# Reading an antibody interface with Citrobacter PmrD

The starting design is an antibody Fv that sits against the strands, loops and a helix of a PmrD domain-containing signal transduction protein from Citrobacter.

Starting design: VH: EVQLVESGGGLVQPGGSLRLSCAASGFTLSDFAMNWVRQAPGKGLEWVGEIYKKGTESTTHYAESVKGRFTISRDDSKNSLYLQMNSLKTEDTAVYYCARLHPNPFTPNREEYREDPWGQGTTVTVSS VL: DIVMTQTPLSLSVTPGQPASISCKSSQSLPFNNGYSFLNWVLQKPGQSPQRLIYEASNRASGVPDRFSGSGSGTDFTLKISRVEAEDVGVYYCMQALMPITFGQGTKLEIK

Target: MEWHVKKSCCLKKTGKIYIVICDSGGSLKMLAEAQTSERVNVGDLLSPLKDALYCINLDTSRVIKIIDARQYHCDDWQRLLHLSEGK

Every structure and binding verdict here is computed from a model, not measured. Numbering is sequential along each chain. Binder residues carry HC (heavy chain) or LC (light chain), and unprefixed residues belong to the target.

In CDR-H3, HC F106 nestles among W3, I21, M30, Y54, I66 and A69. CDR-H2 runs beside strand residues D68 to R70 and reaches D76 on the helix. CDR-L1 meets M1 and L28, while CDR-L3 makes backbone hydrogen bonds to Q71.

## 1. LC N33Y

LC N33, in CDR-L1, only grazes M1. When you put tyrosine here, predicted affinity holds. The ring rests against M1, apparently adding little, and the start remains the baseline, our best design so far.

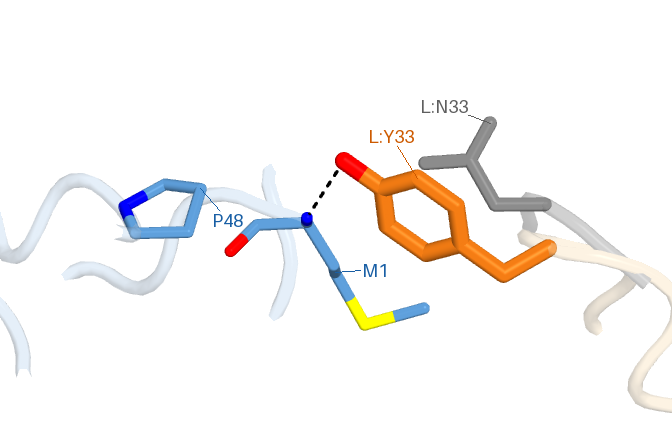
LC N33Y near M1 and P48, with the old side chain gray, the new one orange and target residues blue. These views use one predicted model apiece and draw its polar contacts as dashes; the discussion ignores those that don't recur across predictions.

## 2. HC E57L, LC N32S, LC M98H

HC E57 (CDR-H2) and LC M98 (CDR-L3) make backbone hydrogen bonds to R70 and Q71 respectively, and LC N32 touches M1. Carrying all three mutations, the binder is greatly improved in predicted binding and becomes the baseline.

Those contacts survive. HC L57 adds packing against helix residues D76, R79 and L80, while LC H98 lies against Q71 and H73, hydrogen-bonding to the latter. Replacing an acid near D76 with a nonpolar group plausibly helps, though this mutant cannot apportion credit.

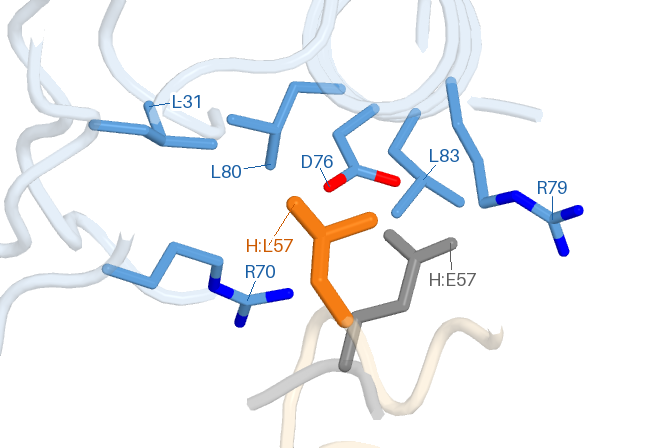
HC E57L with L31, R70, D76, R79, L80 and L83.

## 3. HC P108Y

HC P108, in CDR-H3, has no lasting target contact. Introducing tyrosine is predicted to lower binding sharply. The ring meets D51 and bonds to its backbone, and HC N104 gains a hydrogen bond to D68, while LC H98 loses its bond to H73. These contacts do not explain so large a drop.

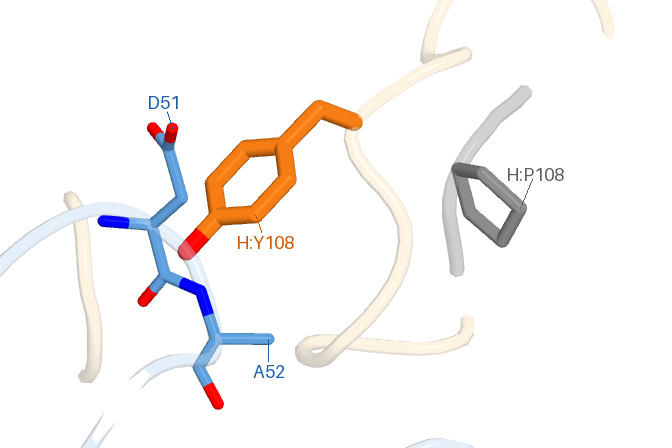
HC P108Y near D51 and A52, with the old binder overlaid on the new pose.

## 4. HC K53N, HC T56I, HC F106Q

HC K53 forms a salt bridge with D68, HC T56 hydrogen-bonds to Y18, and HC F106 fills the hydrophobic patch around W3. With these mutations, affinity is expected to decrease steeply. The model finds no reliable placement for the binder. Losing the charge pair or making the aromatic anchor polar could each be responsible.

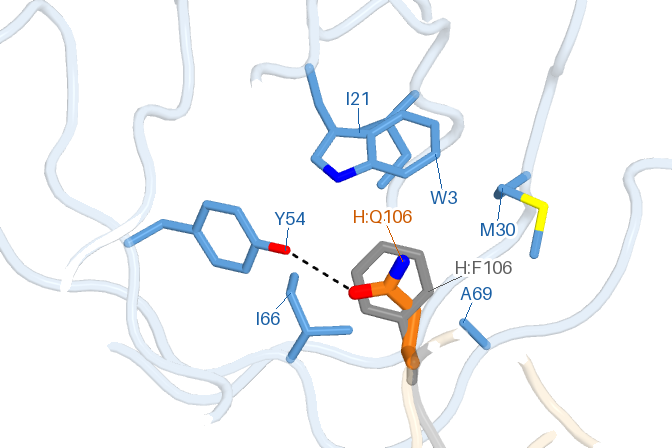
HC F106Q with W3, I21, M30, Y54, I66 and A69.

## 5. HC Y52E, HC L57E, LC H98M

HC Y52 hydrogen-bonds to D68 and the A69 backbone, HC L57 leans on the helix, and LC H98 bonds to H73. For this mutant, modelled association is strongly disfavored relative to the baseline.

The two reversions keep only their backbone bonds, HC E52 merely touches R70, and framework residue HC H61 loses its bond to D76. Two added acids probably suit the neighborhood of D68 and D76 poorly.

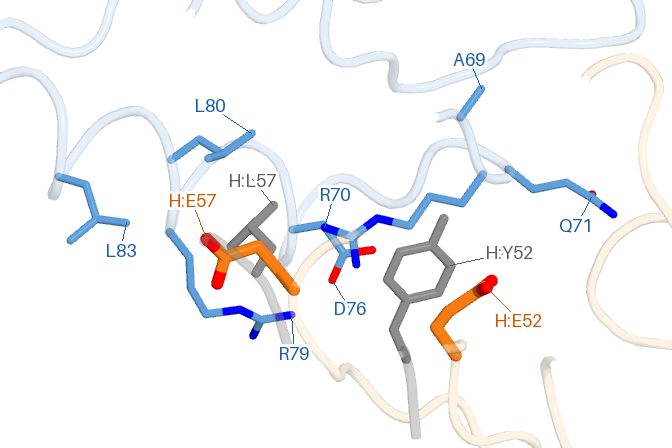
HC L57E and HC Y52E with A69, R70, D76, R79 and L80.

## 6. HC T56L, HC P108G, LC H98T

HC T56 bonds to Y18 and LC H98 to H73, while HC P108 has no steady partner. Under these mutations, computed affinity moves far downward.

Both hydrogen bonds disappear, although HC L56 contacts Y18 and L83 and LC T98 still meets H73. HC L57 also slips off D76. Glycine may loosen CDR-H3, but the effects cannot be separated.

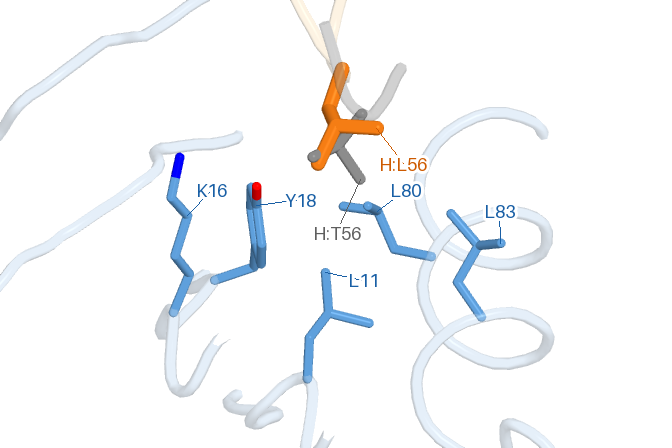
HC T56L with L11, K16, Y18, L80 and L83.

## 7. HC T59V, LC F31Y, LC L97K

HC T59 hydrogen-bonds to R70 and rests on D76. LC F31 brushes M1, and LC L97 brushes L28 and Q71. When you put in all three mutations, predicted affinity falls steeply, and no trustworthy pose emerges. Valine mimics threonine's shape without its hydroxyl, one possible cause alongside the light-chain changes.

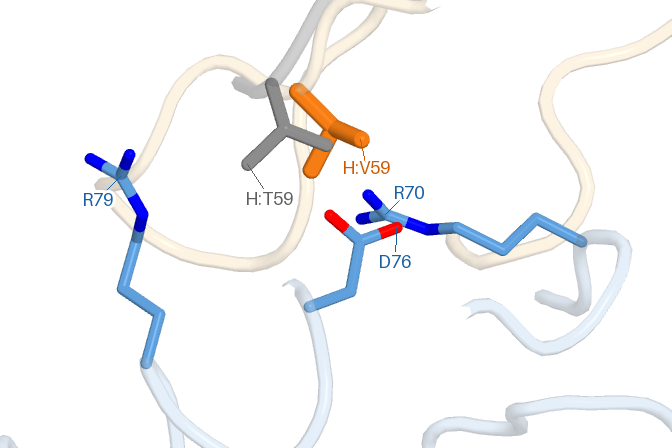
HC T59V near R70, D76 and R79, with the mutant overlaid on the earlier design's pose.

## 8. HC Y52H

HC Y52 lies against D68 and R70, bonding to D68 and the A69 backbone. Carrying histidine, the binder is improved in predicted binding and becomes the baseline.

The D68 bond and R70 contact persist, the A69 bond goes, and HC T59 now packs against R70. Perhaps the smaller ring lets the loop settle while keeping a partner for D68.

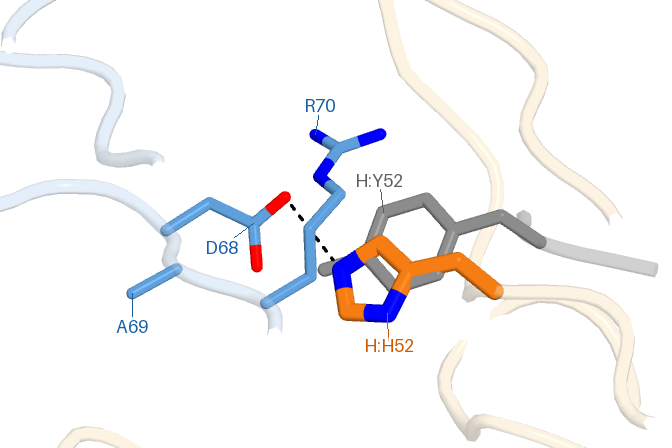
HC Y52H with D68, A69 and R70.

## 9. LC H98L

LC H98 touches Q71 and H73 and bonds to both. Introducing leucine is predicted to raise binding, and this mutation is carried forward.

Leucine keeps the backbone bond to Q71 and the packing against H73, giving up the H73 hydrogen bond. CDR-H2 contacts shift too: HC T56 and HC L57 gain packing on Y18, HC T56 releases K16, and a backbone bond to R79 passes from HC S58 to HC T56. The benefit may partly reflect this reseating.

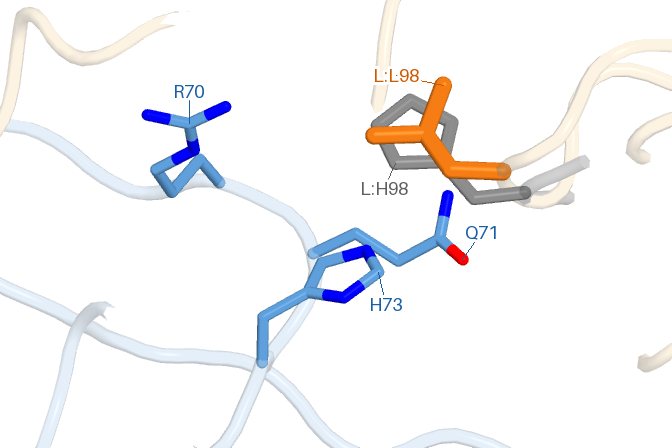
LC H98L with R70, Q71 and H73.

## 10. HC P108R

HC P108 still lacks a steady contact. With arginine here, affinity is expected to stay put, so the baseline stands. Arginine only skims D51 and A52. Its tolerance suggests that losing proline does not by itself explain the tyrosine result.

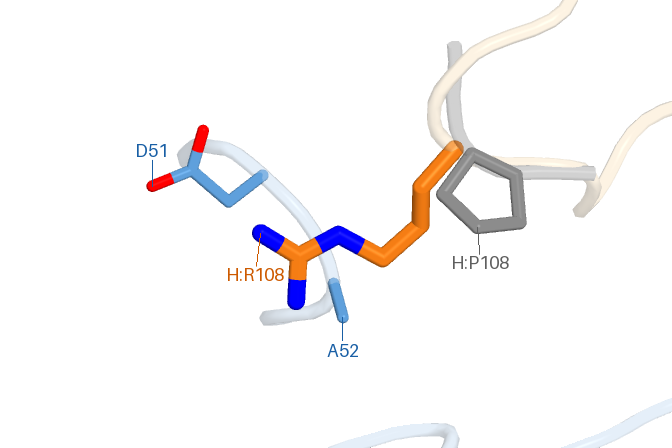
HC P108R with D51 and A52.

## 11. HC T56S, LC P30T, LC N33D

HC T56 engages Y18 and R79, LC P30 rests on S27 and L28, and LC N33 touches M1. For this mutant, modelled association is on par with the baseline, which is retained.

HC S56 keeps its contacts and adds a hydrogen bond to E33, while LC D33 bonds to the M1 backbone. LC T30 disengages, but LC F31 takes over S27 and L28. Gains and losses seem to cancel.

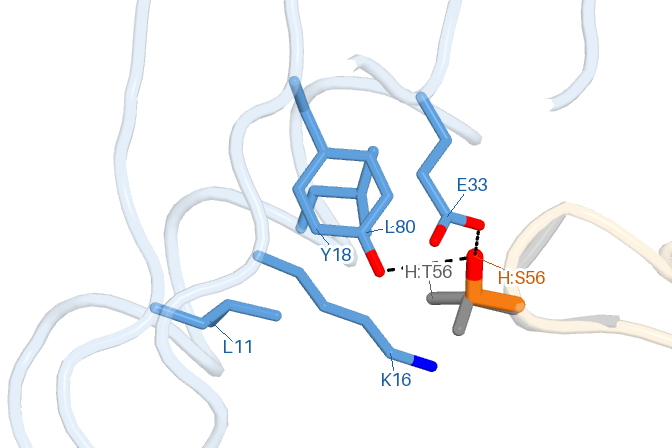
HC T56S with L11, K16, Y18, E33 and L80.

## 12. HC L57R

HC L57 is now surrounded by Y18, L31, A32, D68, A69, R70 and L80. Under the change to arginine, computed affinity moves sharply downward.

The backbone bond to R70 remains, but the packing vanishes and the new positive charge lies near R79. Together with the glutamate mutants, this suggests a site that prefers a nonpolar side chain to either charge.

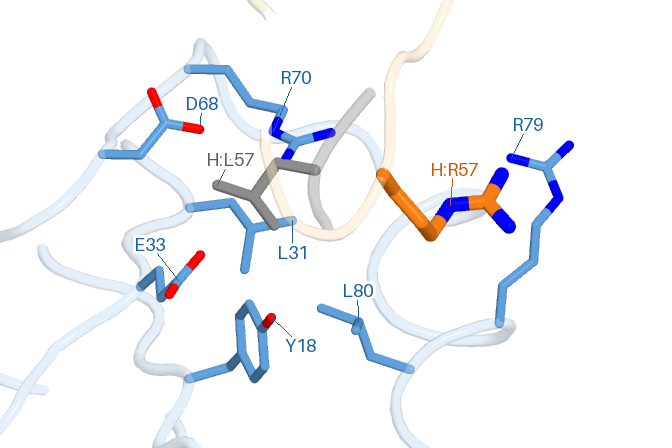
HC L57R with Y18, L31, R70, R79 and L80.

## 13. HC H52D

HC H52 hydrogen-bonds to D68 and lies against both D68 and R70. When you put aspartate here, predicted affinity falls heavily. It still touches R70 but loses D68 and sits near the negative D76. Repulsion and the missing bond probably both contribute.

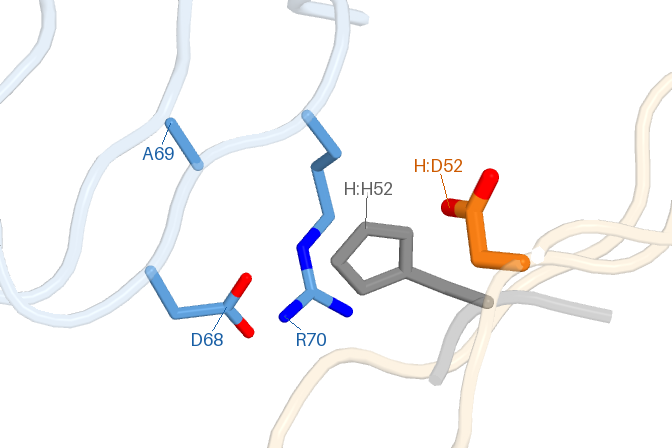
HC H52D with D68, A69 and R70.

## 14. HC H52E

The same histidine, spanning D68 and R70, now becomes the longer acid. Carrying glutamate, the binder is severely impaired in predicted binding. A salt bridge to R70 forms, yet this position, HC K53 and HC L57 all lose packing against D68. One attractive charge pair apparently cannot repay that disruption.

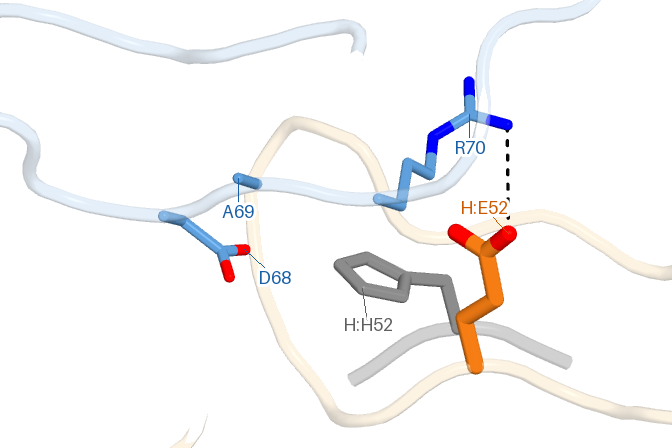
HC H52E with D68, A69 and R70.

## 15. LC N33Y

In the current baseline, LC N33 rests against M1. Introducing tyrosine is predicted to leave binding intact, and the baseline stays. This time the ring finds no lasting contact, suggesting that touching M1 from here matters little.

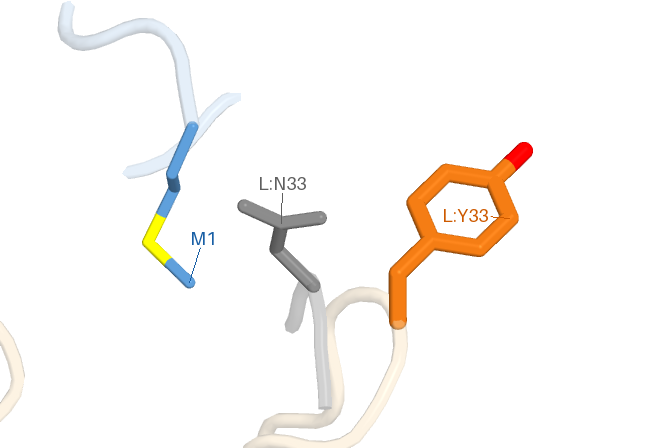
LC N33Y with M1.

## 16. LC L98N

LC L98 packs against H73 and makes a backbone bond to Q71. For the binder carrying asparagine, modelled association is strongly disfavored relative to the baseline.

Like histidine, asparagine hydrogen-bonds to H73. Meanwhile HC L57 loses Y18 and L31, and HC T56 trades its R79 bond for one to K16. This partly reverses mutant 9, suggesting that a polar bond here comes at the expense of CDR-H2 fit.

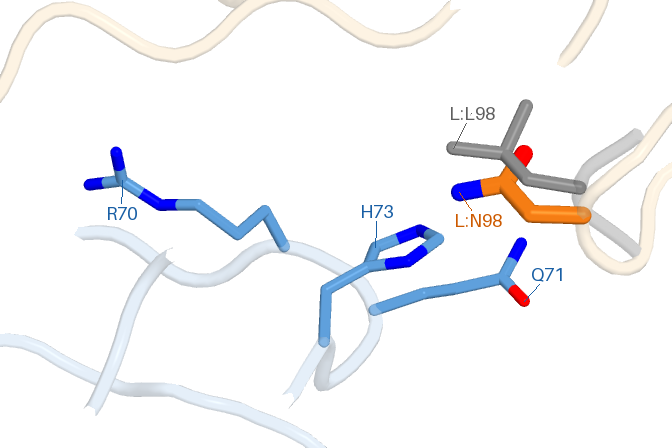
LC L98N with R70, Q71 and H73.

## 17. HC T59Q

HC T59 hydrogen-bonds to R70 and D76 and touches R79. With glutamine here, affinity is expected to decrease. The longer side chain bonds to R79 instead, and HC H61 loses its D76 bond. Threonine's short reach probably fits this polar network better.

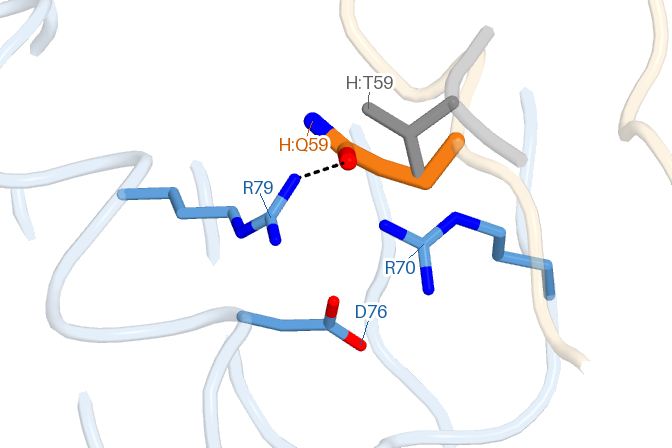
HC T59Q with R70, D76 and R79.

## What this target wants from a binder

The best design is mutant 9, which carries HC Y52H, HC E57L, LC N32S and LC M98L relative to the start. It is predicted to bind far better than the start, with a confidently modelled interface.

Final design: VH: EVQLVESGGGLVQPGGSLRLSCAASGFTLSDFAMNWVRQAPGKGLEWVGEIHKKGTLSTTHYAESVKGRFTISRDDSKNSLYLQMNSLKTEDTAVYYCARLHPNPFTPNREEYREDPWGQGTTVTVSS VL: DIVMTQTPLSLSVTPGQPASISCKSSQSLPFSNGYSFLNWVLQKPGQSPQRLIYEASNRASGVPDRFSGSGSGTDFTLKISRVEAEDVGVYYCMQALLPITFGQGTKLEIK

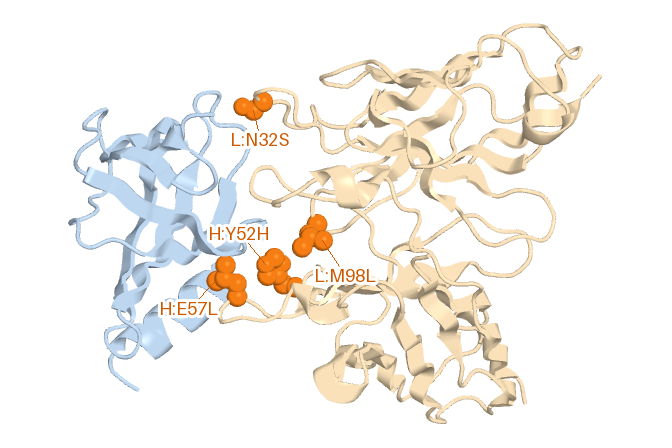
The final complex, with the target pale blue, the binder pale orange and side chains that differ from the start as orange spheres.

The predictions favor leucine at HC 57, between the target's strands and helix, and at LC 98, against H73. They favor histidine at HC 52 to partner D68, and threonine at HC 59 to link R70 and D76. The aromatic HC F106 and positive HC K53 look worth keeping, although neither is tested alone. LC 33 is permissive, and HC 56 appears to accept either small hydroxyl side chain.

The predictions disfavor acids at HC 52, charge at HC 57, glutamine at HC 59, asparagine at LC 98 and tyrosine at HC 108. They also caution against adding a hydrogen bond or salt bridge at the cost of the packing around CDR-H2.